The starting design is a 63-residue minibinder with two helices joined by an acidic loop. Its target is a TIGR03618 family F420-dependent PPOX class oxidoreductase from Actinomycetota, possibly one domain of it, and at the outset it has no convincing place on that surface. All structures and binding changes here are computed, not measured.

Target: MTDAEIAEFLAPPRNLQVATINRDGTPHLVTMYYAVIDDRIAFWTYRKSQKVLNLRRDPRITVLVEDGTAYGELRGVQMAGRAILSDDHEAVMDVGKRLFVRYFGDLDDAAMAGVEASGAKRVAITVEPDRVVSWDHRKLGGTY

Starting binder: SIKSEKIKIAEELLKELNKFKKEFLKKSAKEPDDSDDEGEFYETMQLIHEVRTAIRRYIASLQ

Folding the sequences together gives this model.
Amino acid sequence: MTDAEIAEFLAPPRNLQVATINRDGTPHLVTMYYAVIDDRIAFWTYRKSQKVLNLRRDPRITVLVEDGTAYGELRGVQMAGRAILSDDHEAVMDVGKRLFVRYFGDLDDAAMAGVEASGAKRVAITVEPDRVVSWDHRKLGGTY
Amino acid sequence: SIKSEKIKIAEELLKELNKFKKEFLKKSAKEPDDSDDEGEFYETMQLIHEVRTAIRRYIASLQ
Repeated sequence: MTDAEIAEFLAPPRNLQVATINRDGTPHLVTMYYAVIDDRIAFWTYRKSQKVLNLRRDPRITVLVEDGTAYGELRGVQMAGRAILSDDHEAVMDVGKRLFVRYFGDLDDAAMAGVEASGAKRVAITVEPDRVVSWDHRKLGGTY
Repeated sequence: SIKSEKIKIAEELLKELNKFKKEFLKKSAKEPDDSDDEGEFYETMQLIHEVRTAIRRYIASLQ
């Protein structure tokens, strides 16, 4: 994919697979929701979670967004790089609000209260990619 | 009219769904803060969104 195609692929809400490095060197892998902020993947997560403990020790992160079930429809974007963690309240709240709008449809008073309460326990994470790999099997044998 | 009554019932369902959403968000704020598995939260919030969307589409179909 081109840079423009990657941006278009990431624009709708999709699942983000997040890999971090455990103390023993094995991969830790979880599914997260994400926002795109200034052309970077960002998410928030529980401050005390294993992925955050891993990232505070070793900031290497690999993320994957993909879709498709049939071989000719498979698309994906993988980014390997470093995580930037922020405990800043405004940064955490910005990510949380974007996620609620993106995946849950609106940010009414109840949702806003939920973002504030959940944000108190979370850290904001931005992915700084060193390498980006992408594929689009729709280009291999078909017309689009 | 029958359509007017269906819309009223559907709007009451939206009210009940919003009450459930509020209670769920309040309960979720009290959960432990060390889990890597946020699946129940995401799945429930997505379901609430999908149900709300379906009810709104139903109302729109009656107008």

Each design makes replacements in the baseline, the best binder so far.

## Design 1: D36A

When D36A is introduced into the starting binder, predicted binding is weakened. The replacement removes a carboxylate from the loop, but neither version docks reliably, so no contact can explain the difference.

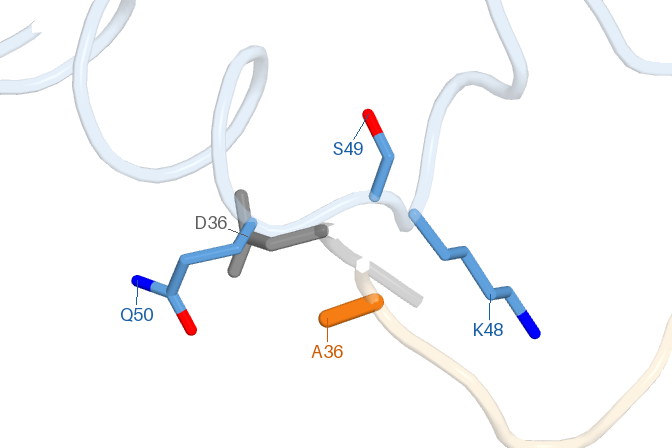
D36A near target K48, S49 and Q50, with the old binder laid onto the new pose; old side chains are gray, new ones orange and target residues blue. Here and below, any dashes link polar atoms that lie close in one sampled model; some don't hold up in repeat predictions, and the text doesn't count them.

## Design 2: N18Q and H49A

With N18Q and H49A, the binder is predicted to grip far better, and this becomes the baseline. A defined pose appears: Q18 on helix 1 hydrogen-bonds to target D108, and A49 on helix 2 rests against target F104. Glutamine's longer reach may help, as may alanine's smaller bulk beside the ring, but we cannot separate the two.

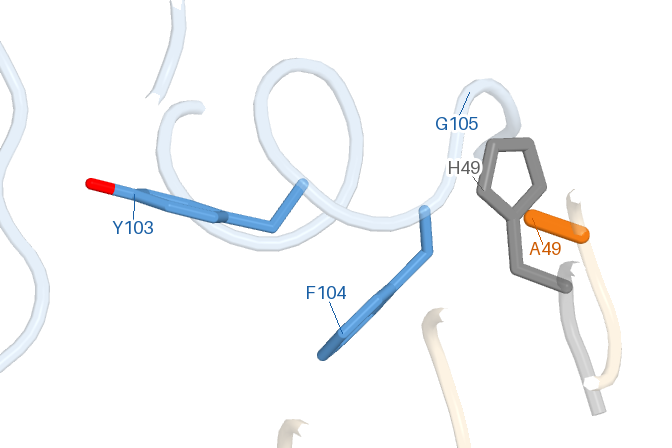
H49A with target Y103, F104 and G105.

## Design 3: Y42F and Q46M

Given Y42F and Q46M, the variant is expected to fall far short of the baseline. On helix 2, residue 42 loses its hydroxyl and trades target Y103 for L99, keeping Y33 and F104. Residue 46 adds target Y33 to its contacts with Y103 and F104. The loop contacts shift too, and neither replacement can be singled out from this pair.

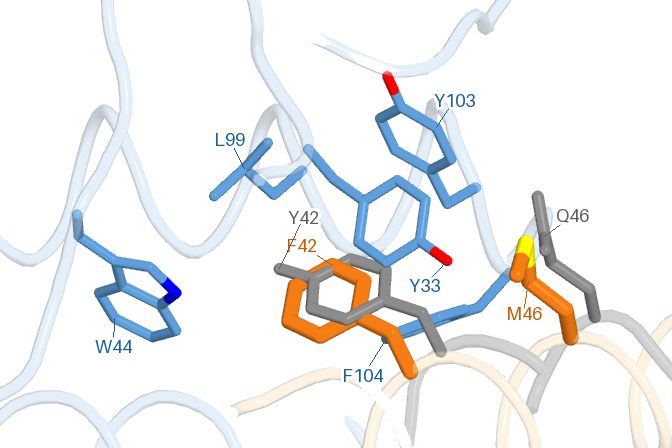
Y42F and Q46M with target Y33, W44, L99, Y103 and F104.

## Design 4: D34Q

D34Q greatly weakens predicted binding. The loop aspartate lies against target K48, whereas the glutamine variant has no dependable pose. Losing a negative charge beside that lysine is a plausible cause.

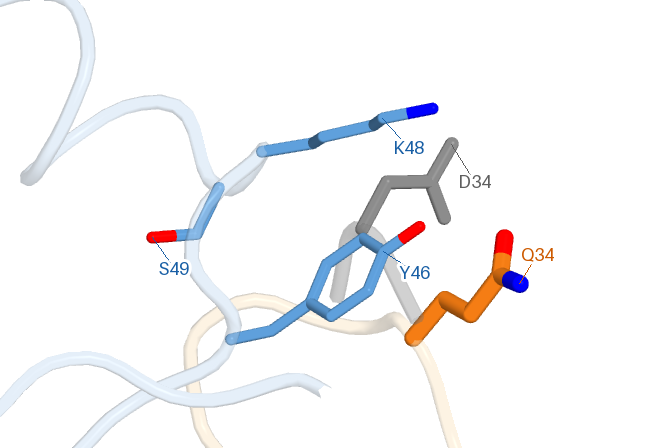
D34Q with target Y46, K48 and S49.

## Design 5: F41W

With F41W, the modelled grip is much worse. F41 on helix 2 nestles against target F100 and F104, and with tryptophan the docking becomes uncertain. The larger indole is still aromatic, so the problem may be shape.

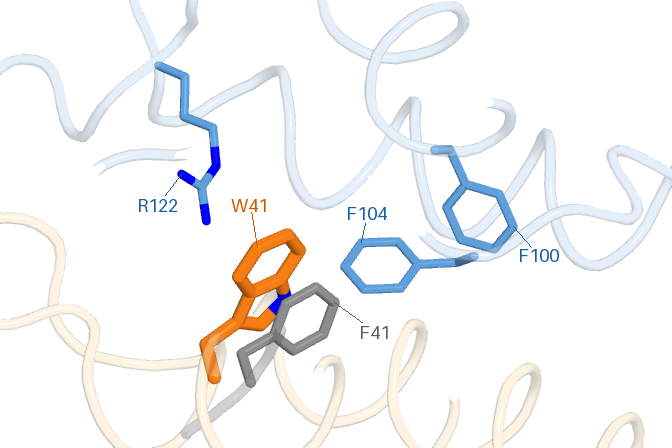
F41W with target F100, F104 and R122.

## Design 6: E38F

The E38F variant is expected to bind far less well than the baseline. E38 in the loop forms a salt bridge with target R122. Phenylalanine cannot, and the pose is no longer defined, suggesting that this charge pair helps anchor the binder.

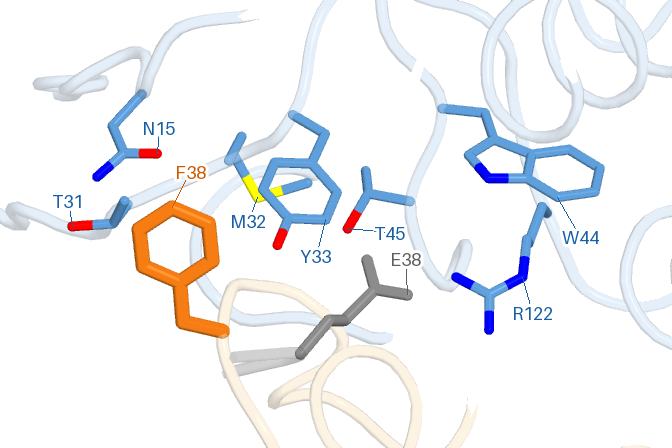
E38F with target N15, T31, M32, Y33, W44, T45 and R122.

## Design 7: G39L

Introducing G39L weakens predicted binding. The glycine, early in helix 2, only grazes target Y33, while leucine touches both T31 and Y33. New hydrogen bonds form elsewhere, but binder D36 and R52 lose their packing against target K51 and D106, respectively. Leucine may fit only by displacing the binder.

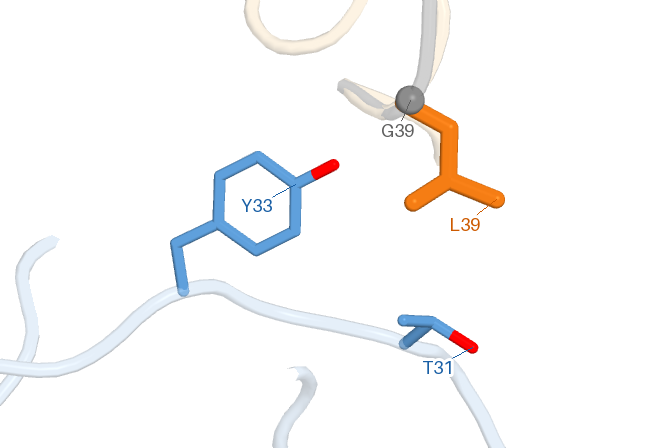
G39L with target T31 and Y33.

## Design 8: F41L

With F41L, the binder is predicted to hold much less well. Leucine is hydrophobic, yet the pose that brings F41 against target F100 and F104 is no longer secure. With both a larger and a smaller side chain faring badly, the site seems to favor the phenyl ring itself.

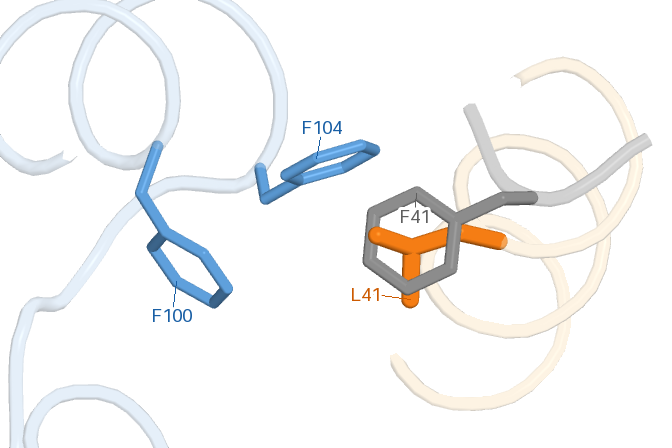
F41L with target F100 and F104.

## Design 9: G39M

Given G39M, we expect binding to fall short of the baseline. Methionine reaches target T31 in place of glycine's faint contact with Y33. Binder D36 gains target S49, but binder Y42 loses target Y103. Like leucine, it may be too long to fit without disturbing its neighbors.

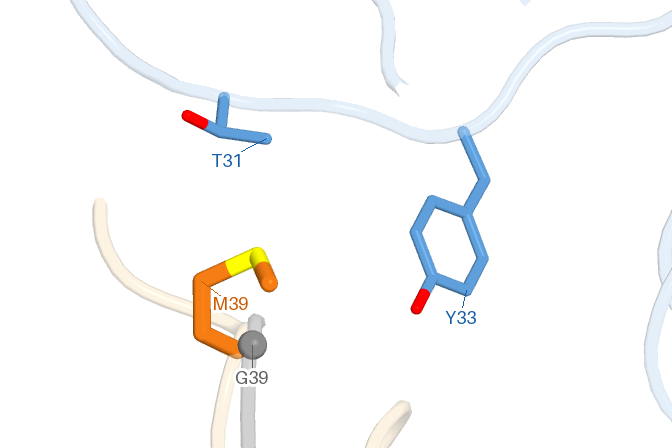
G39M with target T31 and Y33.

## Design 10: K22F

When K22F enters helix 1, computed binding is weakened. The ring keeps lysine's contact with target A110 and adds D109, and neighboring binder residues gain contacts too. On helix 2, however, F41 loses target F104 and Y42 loses target Y103. Those aromatic contacts are probably worth more than the gains.

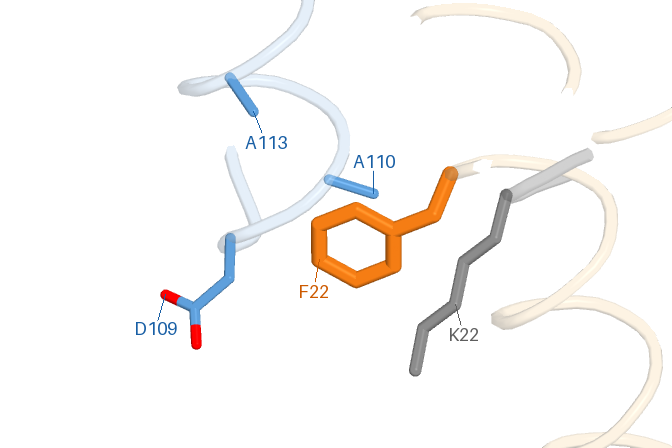
K22F with target D109, A110 and A113.

## Design 11: Q46M

With Q46M alone, the predicted grip is better, and we carry it forward. Methionine meets the same target residues as glutamine, Y103 and F104, but its nonpolar side chain likely suits their rings better than an amide does. This points to Y42F as the liability in design 3, at least in that combination.

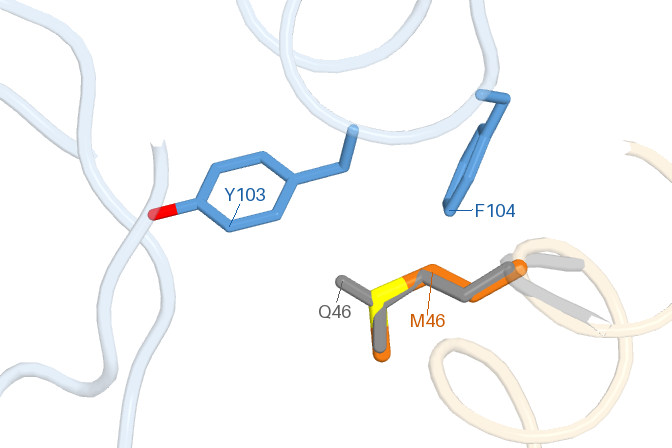
Q46M with target Y103 and F104.

## Design 12: F24V

The F24V variant is expected to surpass the baseline, and takes its place. Neither side chain at this helix 1 position makes lasting contact with the target. In the loop, S35 takes over from D33 against target Y46, and D36 loses its packing with target K51. The benefit is presumably indirect, and these contacts do not explain it.

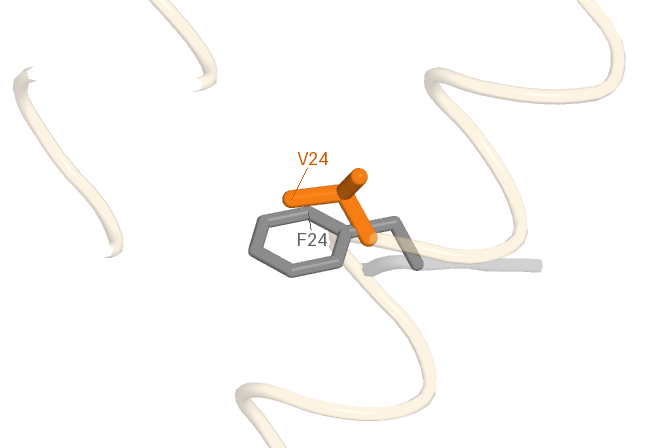
F24V, with no target residue close enough to be drawn.

## Design 13: S35E

Introducing S35E sharply weakens predicted binding. The loop serine lies against target Y46; glutamate instead forms a salt bridge with target K51 and a hydrogen bond to the backbone of Q50. Meanwhile binder D33 shifts to target Y46, losing its salt bridge with K48 and its packing against K48 and K121. The new charge pair seems to come at the expense of the existing loop arrangement.

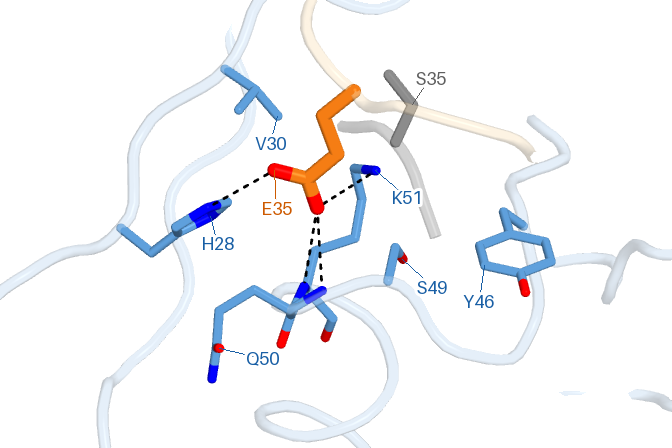
S35E with target H28, V30, Y46, S49, Q50 and K51.

## Design 14: E31K and E38V

With E31K and E38V, the modelled grip is far worse, and no clear pose remains. E31 only brushes target K121, but lysine there could repel it. Valine removes E38's salt bridge to target R122 and may also lose its contact with Y46. Either loop replacement could be responsible.

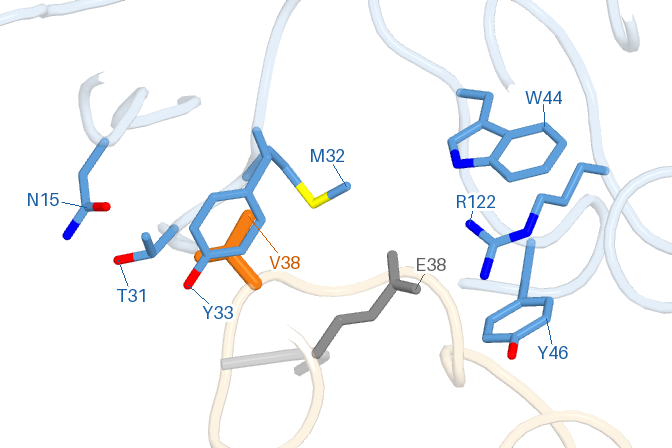
E38V with target N15, T31, M32, Y33, W44, Y46 and R122, the variant laid onto the earlier pose.

## Design 15: D36S and E38Y

Given D36S and E38Y, the variant is expected to fall well below the baseline. D36 hydrogen-bonds to target H28 and the backbone of Q50 and K51, and pairs with the charge of K51, while E38 pairs with target R122. With both carboxylates gone, the binder cannot be placed reliably, though each one's share is unknown.

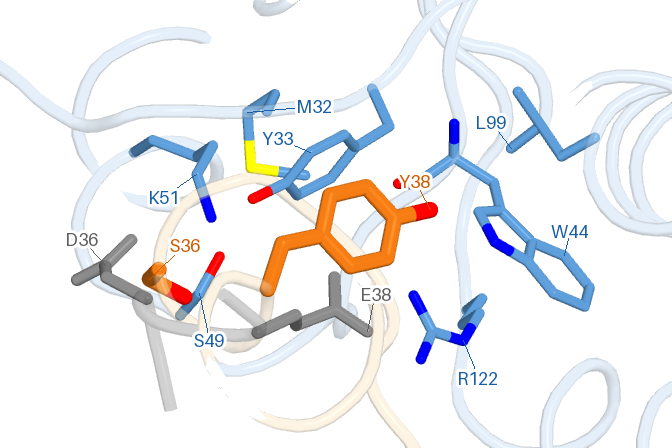
D36S and E38Y with target M32, Y33, W44, S49, K51, L99 and R122, the variant laid onto the earlier pose.

## Design 16: G39T

When G39T is introduced, predicted binding improves, and we keep it. Threonine exchanges glycine's slight contact with target Y33 for packing against T31, with no other contacts changing. Leucine and methionine also reach T31, so the advantage is probably threonine's compactness.

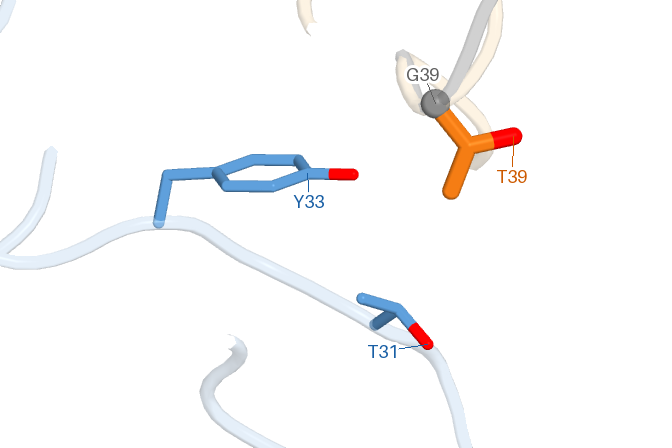
G39T with target T31 and Y33.

## Design 17: D34N and T39E

With D34N and T39E, the binder is predicted to grip much worse, and its pose is uncertain. Asparagine removes the charge beside target K48, while glutamate puts a long, charged side chain where threonine meets target T31. Both echo earlier setbacks at these positions, so neither can take the blame alone.

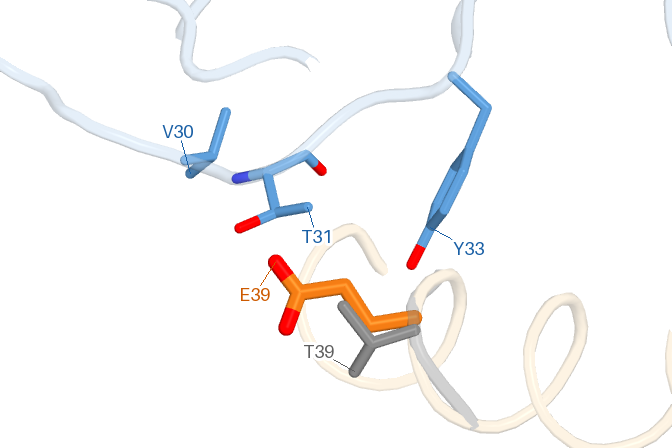
T39E with target V30, T31 and Y33, the variant laid onto the earlier pose.

## Design 18: A29M

The A29M variant is expected to roughly equal the baseline, and is not carried forward. At the end of helix 1, methionine keeps the backbone hydrogen bond to target K121 and adds contact with A117. That extra packing apparently contributes little.

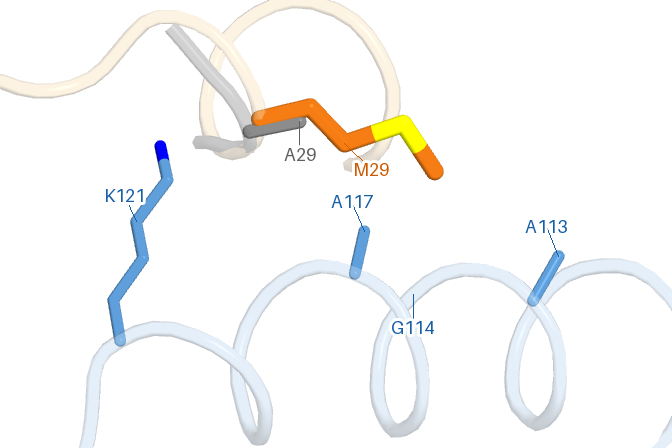
A29M with target A113, G114, A117 and K121.

## What the target wants

The best binder is design 16, carrying N18Q, F24V, G39T, Q46M and H49A. It has a well-defined modelled interface and is predicted to bind far better than the start.

Final binder: SIKSEKIKIAEELLKELQKFKKEVLKKSAKEPDDSDDETEFYETMMLIAEVRTAIRRYIASLQ

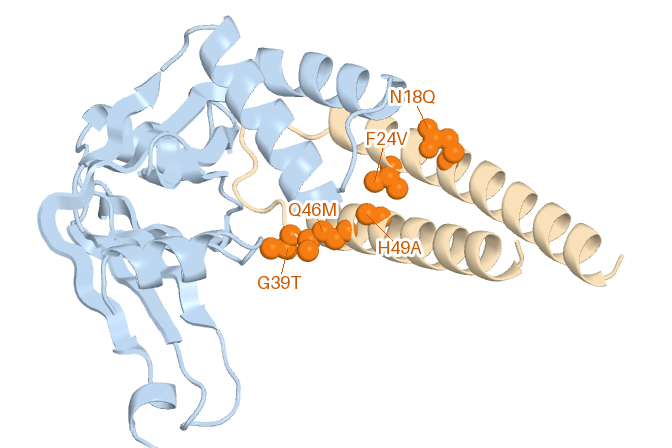
The final complex, with the target pale blue, the binder pale orange and side chains that differ from the start as orange spheres.

The predictions favor a close nonpolar fit between helix 2 and the target's aromatic patch of F100, Y103 and F104. That means phenylalanine at binder position 41, tyrosine at 42 and methionine at 46, with M45 and a small A49 against target F104. Position 39 does best with compact threonine against target T31.

They also favor an acidic loop facing the target's basic residues: binder D33 and D34 at K48, D36 at K51 and E38 at R122, with a small serine at 35. At the target's acidic edge, binder Q18, K21 and R52 supply polar and positive partners for D106 and D108. Away from the interface, valine is preferred to phenylalanine at binder position 24.

The things to avoid are removing the loop's carboxylates, resizing binder F41, placing long side chains at 39, and adding contacts, as at 22 or 35, that come at the cost of established ones.